Mutating a nanobody against a protein-tyrosine-phosphatase

The target is a protein-tyrosine-phosphatase from Pseudomonadota.

Target sequence: MTKVLFVCMGNICRSPMAEGMFRKAIQDAGLDRDVETDSAGTHAYHIGSAPDPRARQAARQRGADISGLRGRKVADDDFERFDYILVMDGDNYNRLIQRAPAHHHGKIRRLLSFSRKYPNLDVVDPYYGGTQGFEENLDMIEDAVQGLIREITGDTQVKMRSGS

Starting nanobody, numbered sequentially and not by an antibody scheme: QVQLQESGGGLVQAGGSLRLSCAASGRTFDDYDMAWFRQTPGKEREFVAAIKAFSGSTLYADSVKGRLTISRGNAKNTVSLQMNVLKPDDTAVYYCAARVFLDGYDELYWGQGTQVTVSS

Modelled complex:
Amino acid sequence: MTKVLFVCMGNICRSPMAEGMFRKAIQDAGLDRDVETDSAGTHAYHIGSAPDPRARQAARQRGADISGLRGRKVADDDFERFDYILVMDGDNYNRLIQRAPAHHHGKIRRLLSFSRKYPNLDVVDPYYGGTQGFEENLDMIEDAVQGLIREITGDTQVKMRSGS
Amino acid sequence: QVQLQESGGGLVQAGGSLRLSCAASGRTFDDYDMAWFRQTPGKEREFVAAIKAFSGSTLYADSVKGRLTISRGNAKNTVSLQMNVLKPDDTAVYYCAARVFLDGYDELYWGQGTQVTVSS
Repeated sequence: MTKVLFVCMGNICRSPMAEGMFRKAIQDAGLDRDVETDSAGTHAYHIGSAPDPRARQAARQRGADISGLRGRKVADDDFERFDYILVMDGDNYNRLIQRAPAHHHGKIRRLLSFSRKYPNLDVVDPYYGGTQGFEENLDMIEDAVQGLIREITGDTQVKMRSGS
Repeated sequence: QVQLQESGGGLVQAGGSLRLSCAASGRTFDDYDMAWFRQTPGKEREFVAAIKAFSGSTLYADSVKGRLTISRGNAKNTVSLQMNVLKPDDTAVYYCAARVFLDGYDELYWGQGTQVTVSS
């Protein structure tokens, strides 16, 4: 069982979208019994909250229903429990590195490091942008989650076919 | 509740510069992401720039990238917008905003606005 955690600041926009898109991609690949997915925030502002309505709408239009997800803060046990802890941006990364035990730092990686199309970008906070900010983030997330599936399965042929 | 007061607006010729300032009062300034928006008559408020509370990371609208610079002075509880190479299209009321993280949602608290007028 491979365990993947997506992390952003508040766990109501970027990380729930990444969780939803990854869960859909895992189900579509027939891997849902082999992979556990979750999301969390670096901050406690939105514990118990549903995802932002704009995030829910944008994910739904791509076939991912995230309306049942609820915000939570990253817990200390997450560093032990998860094999992959995937952050949206540099601020998320720096926040987790300051908190995580040193022997778990290798688990903490940028989501877009798995993207062929957007490898040196961040999934930026879409709060101030309109619907296009959410759509652009989902484009990047979709590409990255396909690369992540190829990493987990060790199958570069799947990545080449899905990426083209 | 945070209260915001903008200053530094005025009339300037095209190609000129202005520096807007926003003073914040209320709860801890250091915890708020801060932003500037602008509005021309008959249009919705347009995002201009934002700066994150702790990291100081900045975000800019494409229309102002390279000409406008947001910064924060935590010792004075201020955020500033340095505006260079101003164009008539930059004429607007400029609003300071604080992104306040409440239970279950983020909310923008707004200042009163300051007028910037760029003449040709």

All structures and changes in binding described here are computed predictions, and none has been measured at the bench.

Round 1 mutates F to V at position 101, in the binder's CDR3, where the phenylalanine rests against target M9 and Y45. With valine installed, the nanobody is predicted to be a far inferior binder. The model can no longer place it on the target with confidence, so there are no new contacts to read. A short, branched side chain probably cannot fill the space that the ring occupies beside the methionine and tyrosine. The starting design remains the running best.

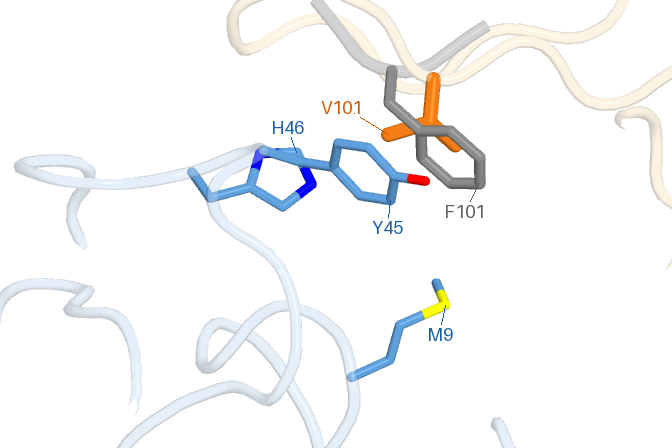
F to V at position 101, with the old side chain in gray, the new one in orange, and target M9, Y45 and H46 in blue. Dashes in these pictures mark polar contacts in a single prediction; the text goes by what most predictions agree on, which may be fewer bonds.

Round 2 mutates F to E at position 54, in CDR2, where the phenylalanine has no consistent contact with the target. If glutamate is introduced, the predicted verdict for binding is improvement. E54 forms a hydrogen bond to target H43 and a salt bridge with R95, on a target helix. Elsewhere, binder L59 settles against target V124, and binder R99 against target Y128. The likely reason for the gain is that a carboxylate suits this polar, positively charged patch, which the ring left unused. The E54 design becomes the running best.

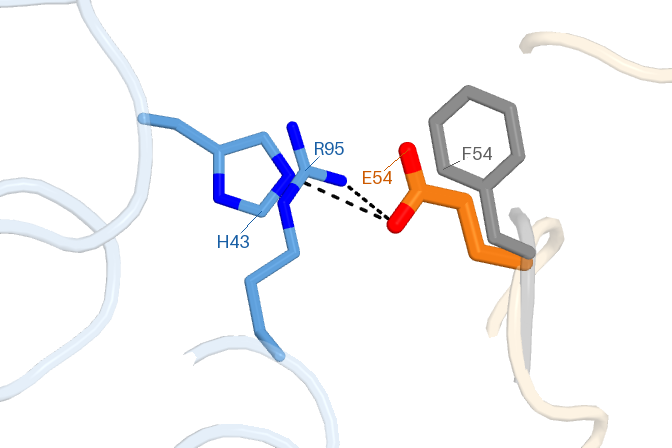
F to E at position 54, with target H43 and R95.

Round 3 mutates F to I at position 101, again replacing the CDR3 ring that lies against target M9 and Y45. Relative to the running best, isoleucine is predicted to make the nanobody a poorer binder. I101 keeps the contact with Y45 but loses M9. Valine and isoleucine are both hydrophobic, so their results suggest that this position also needs the reach or flat shape of a ring. F101 stays.

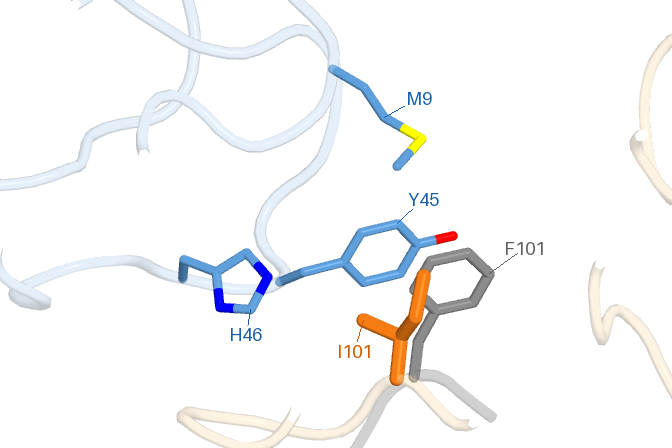
F to I at position 101, with target M9, Y45 and H46.

Round 4 combines A to Y at position 35, in CDR1, with L to V at position 108, in CDR3. A35 sits against target Y128, and L108 against target Y127. With both mutations in place, the design is expected to be a much weaker binder, and no reliable bound arrangement emerges. A tyrosine may crowd the space that Y128 occupies, and a valine may cover Y127 less well, but this round cannot separate the two effects. Neither mutation is kept.

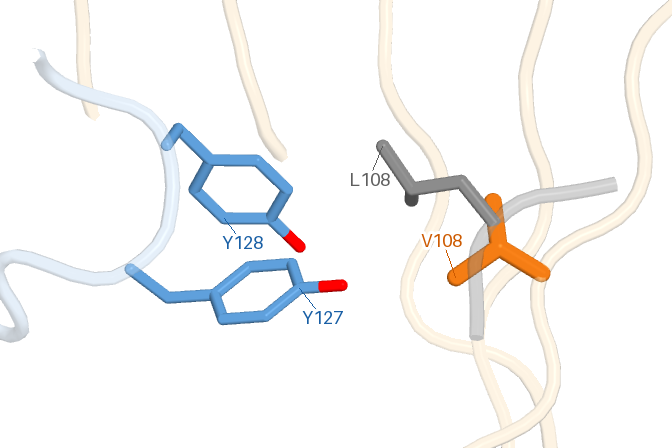
L to V at position 108, with the variant laid onto the earlier design's pose beside target Y127 and Y128.

Round 5 mutates D to P at position 103, a CDR3 residue with no stable partner on the target. If proline goes in, the computed verdict is better binding. P103 only brushes target Y45, H46 and S49, but its neighbors L102 and G104 each gain a backbone hydrogen bond to target H46. Proline restricts backbone rotation, so it plausibly holds the loop in a shape that presents those groups to the histidine. Removing the negative charge could also contribute. P103 joins E54 in the running best.

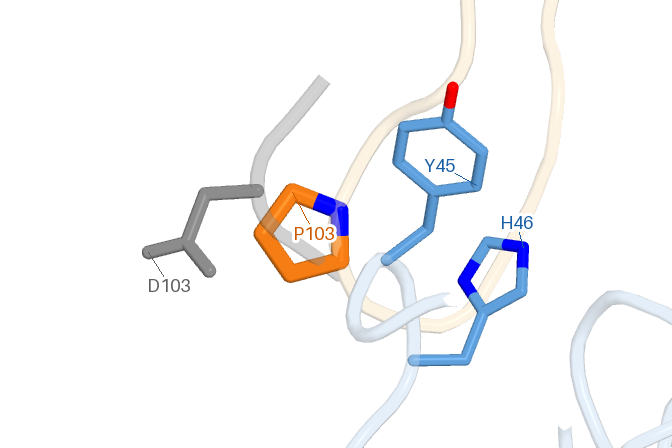
D to P at position 103, with target Y45 and H46.

Round 6 mutates E to K at position 107, in CDR3, where the glutamate only grazes target Y127. Compared with the running best, lysine gives a roughly equivalent binder in the prediction. K107 has the same marginal contact with Y127. Since a full charge reversal changes so little, this side chain probably contributes little to the interface. The running best is unchanged.

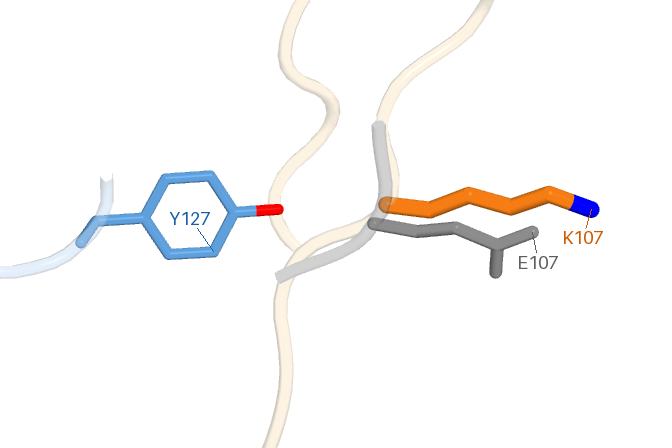
E to K at position 107, with target Y127.

Round 7 pairs K to R at position 52, in CDR2, with L to V at position 108. Binder K52 lightly touches target M9 and D91, while L108 lies against target Y127. With the pair installed, the nanobody is predicted to be a markedly inferior binder. R52 does pack against M9 and form a salt bridge with target D125, and V108 still meets Y127. However, binder D33 now lies near the similarly charged D125, and binder D106 loses its backbone hydrogen bond to Y127. These costs may outweigh the new salt bridge, though neither mutation can be blamed alone. Both are dropped.

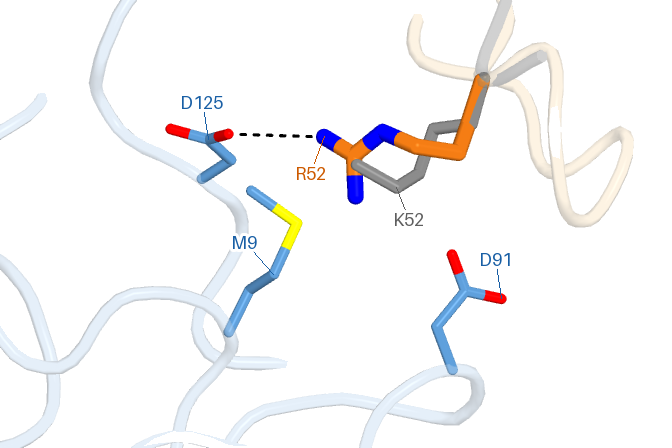
K to R at position 52, with target M9, D91 and D125.

Round 8 mutates E to F at position 54, exchanging the glutamate that bonds with target H43 and R95 for the starting residue. If phenylalanine is restored, the predicted verdict is severe impairment. F54 barely reaches R95, both polar interactions disappear, and binder D33 again comes close to target D125. This agrees with round 2 and supports the inference that the carboxylate matters, now with P103 present as well. E54 is retained.

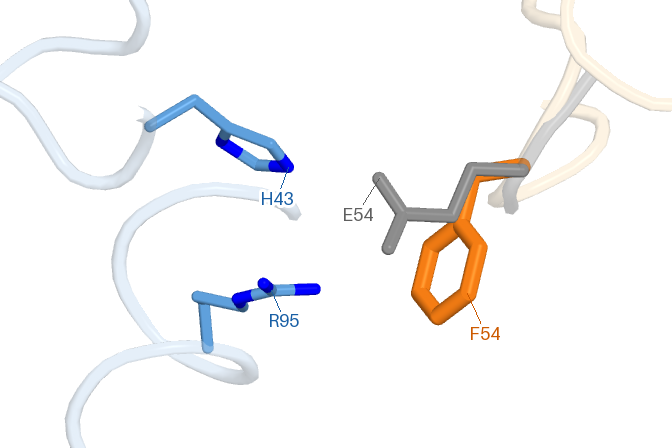
E to F at position 54, with target H43 and R95.

Round 9 mutates L to E at position 102, in CDR3, whose backbone hydrogen-bonds to target H46. Relative to the running best, glutamate leaves predicted binding about the same. E102 makes the same backbone bond. A contact through the main chain is available to either residue, which likely explains why such different side chains are tolerated. The running best keeps L102.

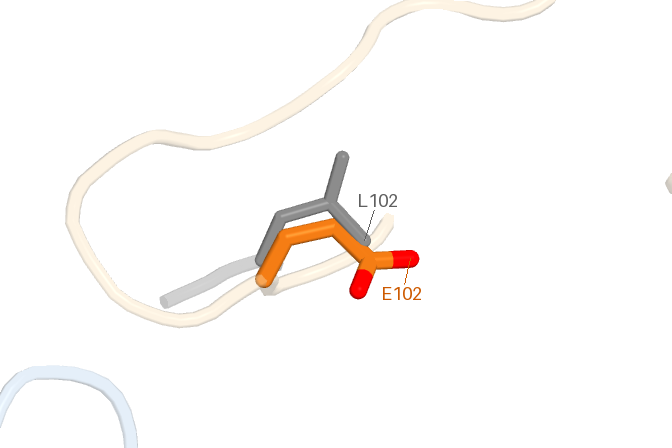
L to E at position 102, with no target residue close enough to be drawn.

Round 10 mutates R to L at position 99, in CDR3. The arginine forms a salt bridge with target D125 and packs against target Y127 and Y128. With leucine installed, the modelled design is a far inferior binder, and its position on the target becomes uncertain. Leucine offers hydrophobic surface but is shorter and uncharged, so it presumably cannot serve the aspartate and both tyrosines together. R99 stays.

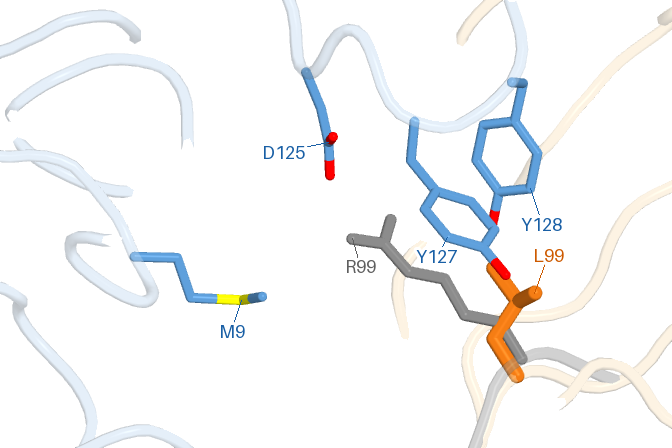
R to L at position 99, with the variant laid onto the earlier design's pose beside target M9, D125, Y127 and Y128.

Round 11 mutates G to N at position 104, in CDR3, where the glycine backbone hydrogen-bonds to target H46 and S49. If asparagine is introduced, the expected verdict for binding is essentially no change. N104 hydrogen-bonds to S49 and no longer to H46, while binder P103 picks up backbone bonds to both. The loop appears to redistribute its bonds among the same partners without a net gain. G104 is kept.

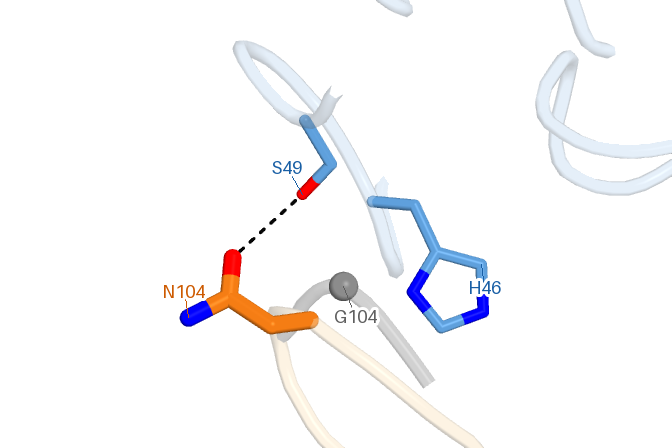
G to N at position 104, with target H46 and S49.

Round 12 mutates R to H at position 99, replacing the arginine that engages target D125, Y127 and Y128. Against the running best, histidine is predicted to make a much poorer binder. The model finds no dependable placement for it. Histidine can pack against aromatic rings, but it is shorter than arginine and mostly uncharged at neutral pH, so it is unlikely to sustain the salt bridge. The mutation is discarded.

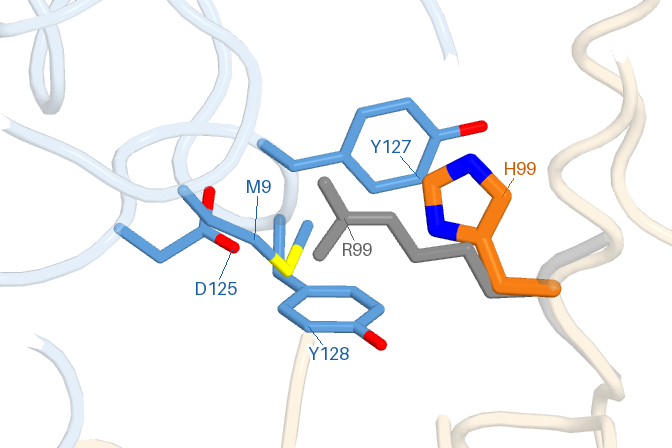
R to H at position 99, with the variant laid onto the earlier design's pose beside target M9, D125, Y127 and Y128.

Round 13 mutates R to I at position 99, the same partner of target D125 and the two tyrosines. With isoleucine in place, the nanobody is computed to be a far weaker binder, again without a trustworthy bound structure. Leucine, histidine and isoleucine all lack arginine's combination of length, positive charge and a flat guanidinium group. That combination is probably what the site favors, although these variants do not show which feature matters most. The running best keeps R99.

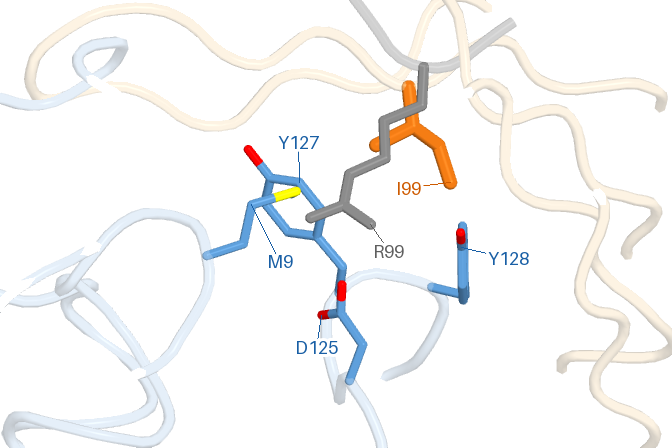
R to I at position 99, with target M9, D125, Y127 and Y128.

Round 14 mutates D to N at position 33, in CDR1, where the aspartate makes only glancing contact with target Y128. If asparagine is substituted, the predicted verdict is a large loss of binding, and the complex cannot be modelled confidently. The contacts with the target do not explain this. One untested possibility is that the charge of D33 helps position a binder side chain such as K52 or R99. D33 stays.

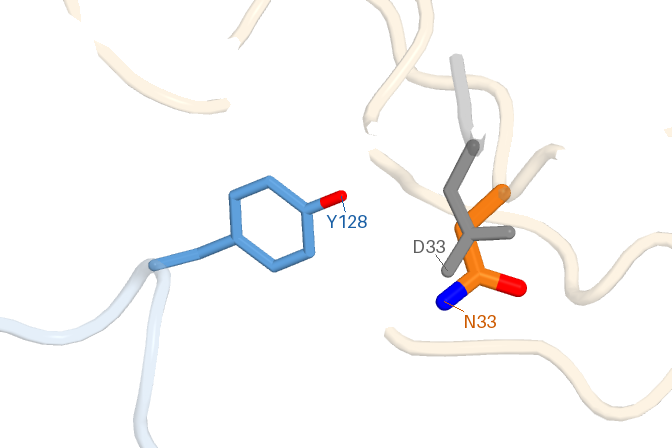
D to N at position 33, with target Y128.

Round 15 mutates D to K at position 106, in CDR3. The aspartate hydrogen-bonds to target H46, and meets target Y127 through both packing and a backbone hydrogen bond. Relative to the running best, lysine is expected to make the design a far poorer binder. K106 retains only a faint contact with H46, and binder L102 loses its backbone bond to that histidine too. A long, positive side chain seems unable to fit where the short acid links two target loops. The mutation is not carried forward.

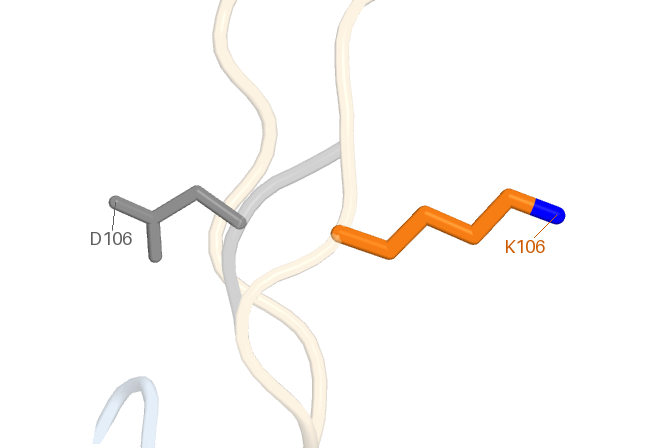
D to K at position 106, with the old binder laid onto the new pose and no target residue close enough to be drawn.

Round 16 combines S to K at position 55, in CDR2, with D to N at position 106. S55 hydrogen-bonds to D91 on a target helix, and D106 engages target H46 and Y127. With both installed, the nanobody is predicted to be a greatly inferior binder. K55 only skims target D91 and N94. N106 keeps the backbone bond to Y127 but loses the packing, and hydrogen-bonds to target D52 in place of H46. Binder D33 gains a hydrogen bond to target Y128, while binder S57, L59 and L102 lose their respective contacts with target D91, V124 and H46. Both CDR2 and CDR3 appear disturbed, and either mutation could be responsible. Neither is kept.

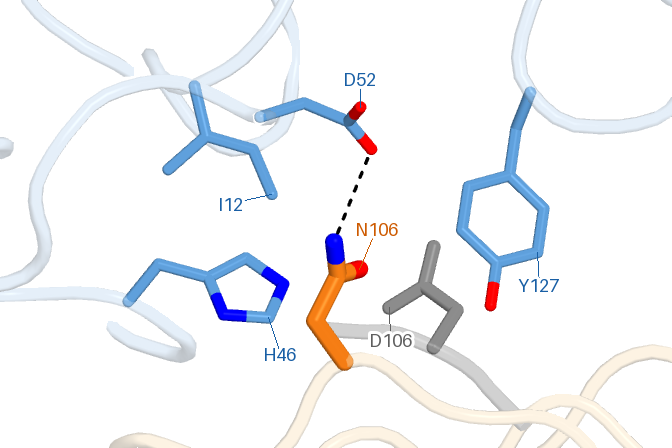
D to N at position 106, with target I12, H46, D52 and Y127.

Round 17 pairs D to Y at position 30, in CDR1, with E to K at position 107. D30 has no persistent target contact, and E107 lightly touches target Y127. If both are introduced, the predicted verdict for binding is improvement. Y30 also finds no steady partner and K107 still just grazes Y127, but binder D31 now packs against target Y45. Because K107 alone changed little in round 6, the gain seems to depend on Y30, by itself or together with the lysine. It may act indirectly, by shifting CDR1 so that D31 meets the target. Both mutations enter the running best.

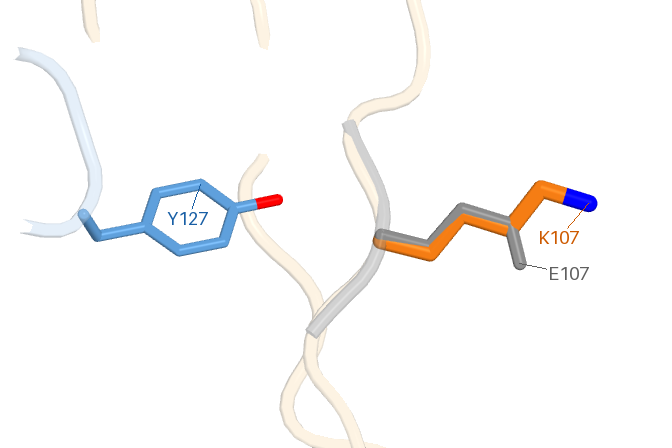
E to K at position 107, with target Y127.

The design from round 17 is the best overall and is predicted to bind far better than the starting nanobody, with a confidently modelled interface. It carries D to Y at position 30, F to E at position 54, D to P at position 103 and E to K at position 107.

Final sequence: QVQLQESGGGLVQAGGSLRLSCAASGRTFYDYDMAWFRQTPGKEREFVAAIKAESGSTLYADSVKGRLTISRGNAKNTVSLQMNVLKPDDTAVYYCAARVFLPGYDKLYWGQGTQVTVSS

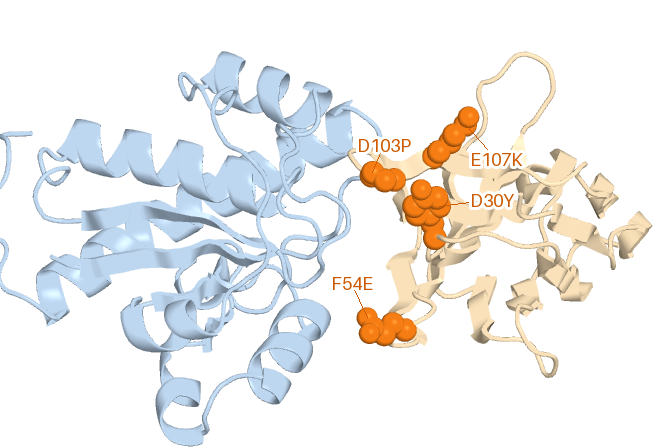
The whole final complex, with the target in pale blue, the binder in pale orange, and the side chains that differ from the start as orange spheres.

The predictions favor a binder that encloses the target loop bearing D125, Y127 and Y128. Arginine at binder position 99 engages all three. Binder A35 and A50, with framework F37 and F47, surround Y128 with small and aromatic side chains, while binder D106 and L108 lie against Y127. Beside this, position 101 does best with a phenylalanine that spans target M9 and Y45, and binder D31 adds packing and a hydrogen bond to Y45 in the final model.

The favored contacts elsewhere are polar. In CDR2, glutamate at position 54 pairs with target H43 and R95, and small hydroxyl side chains at 55 and 57 bond to target D91. In CDR3, target H46 is held by aspartate at 106 and by the backbones of L102, G104 and Y105, with proline at 103 probably setting the loop's shape. Positions 102, 104 and 107 tolerate the substitutions tried.

The predictions disfavor replacing binder R99, putting smaller aliphatic residues at 101, returning 54 to phenylalanine, reversing the charge at 106, or neutralizing D33, however slight its direct contact looks. Tyrosine at 35, arginine at 52, lysine at 55, asparagine at 106 and valine at 108 also call for caution, though each appears only in a pair of mutations with much weaker predicted binding.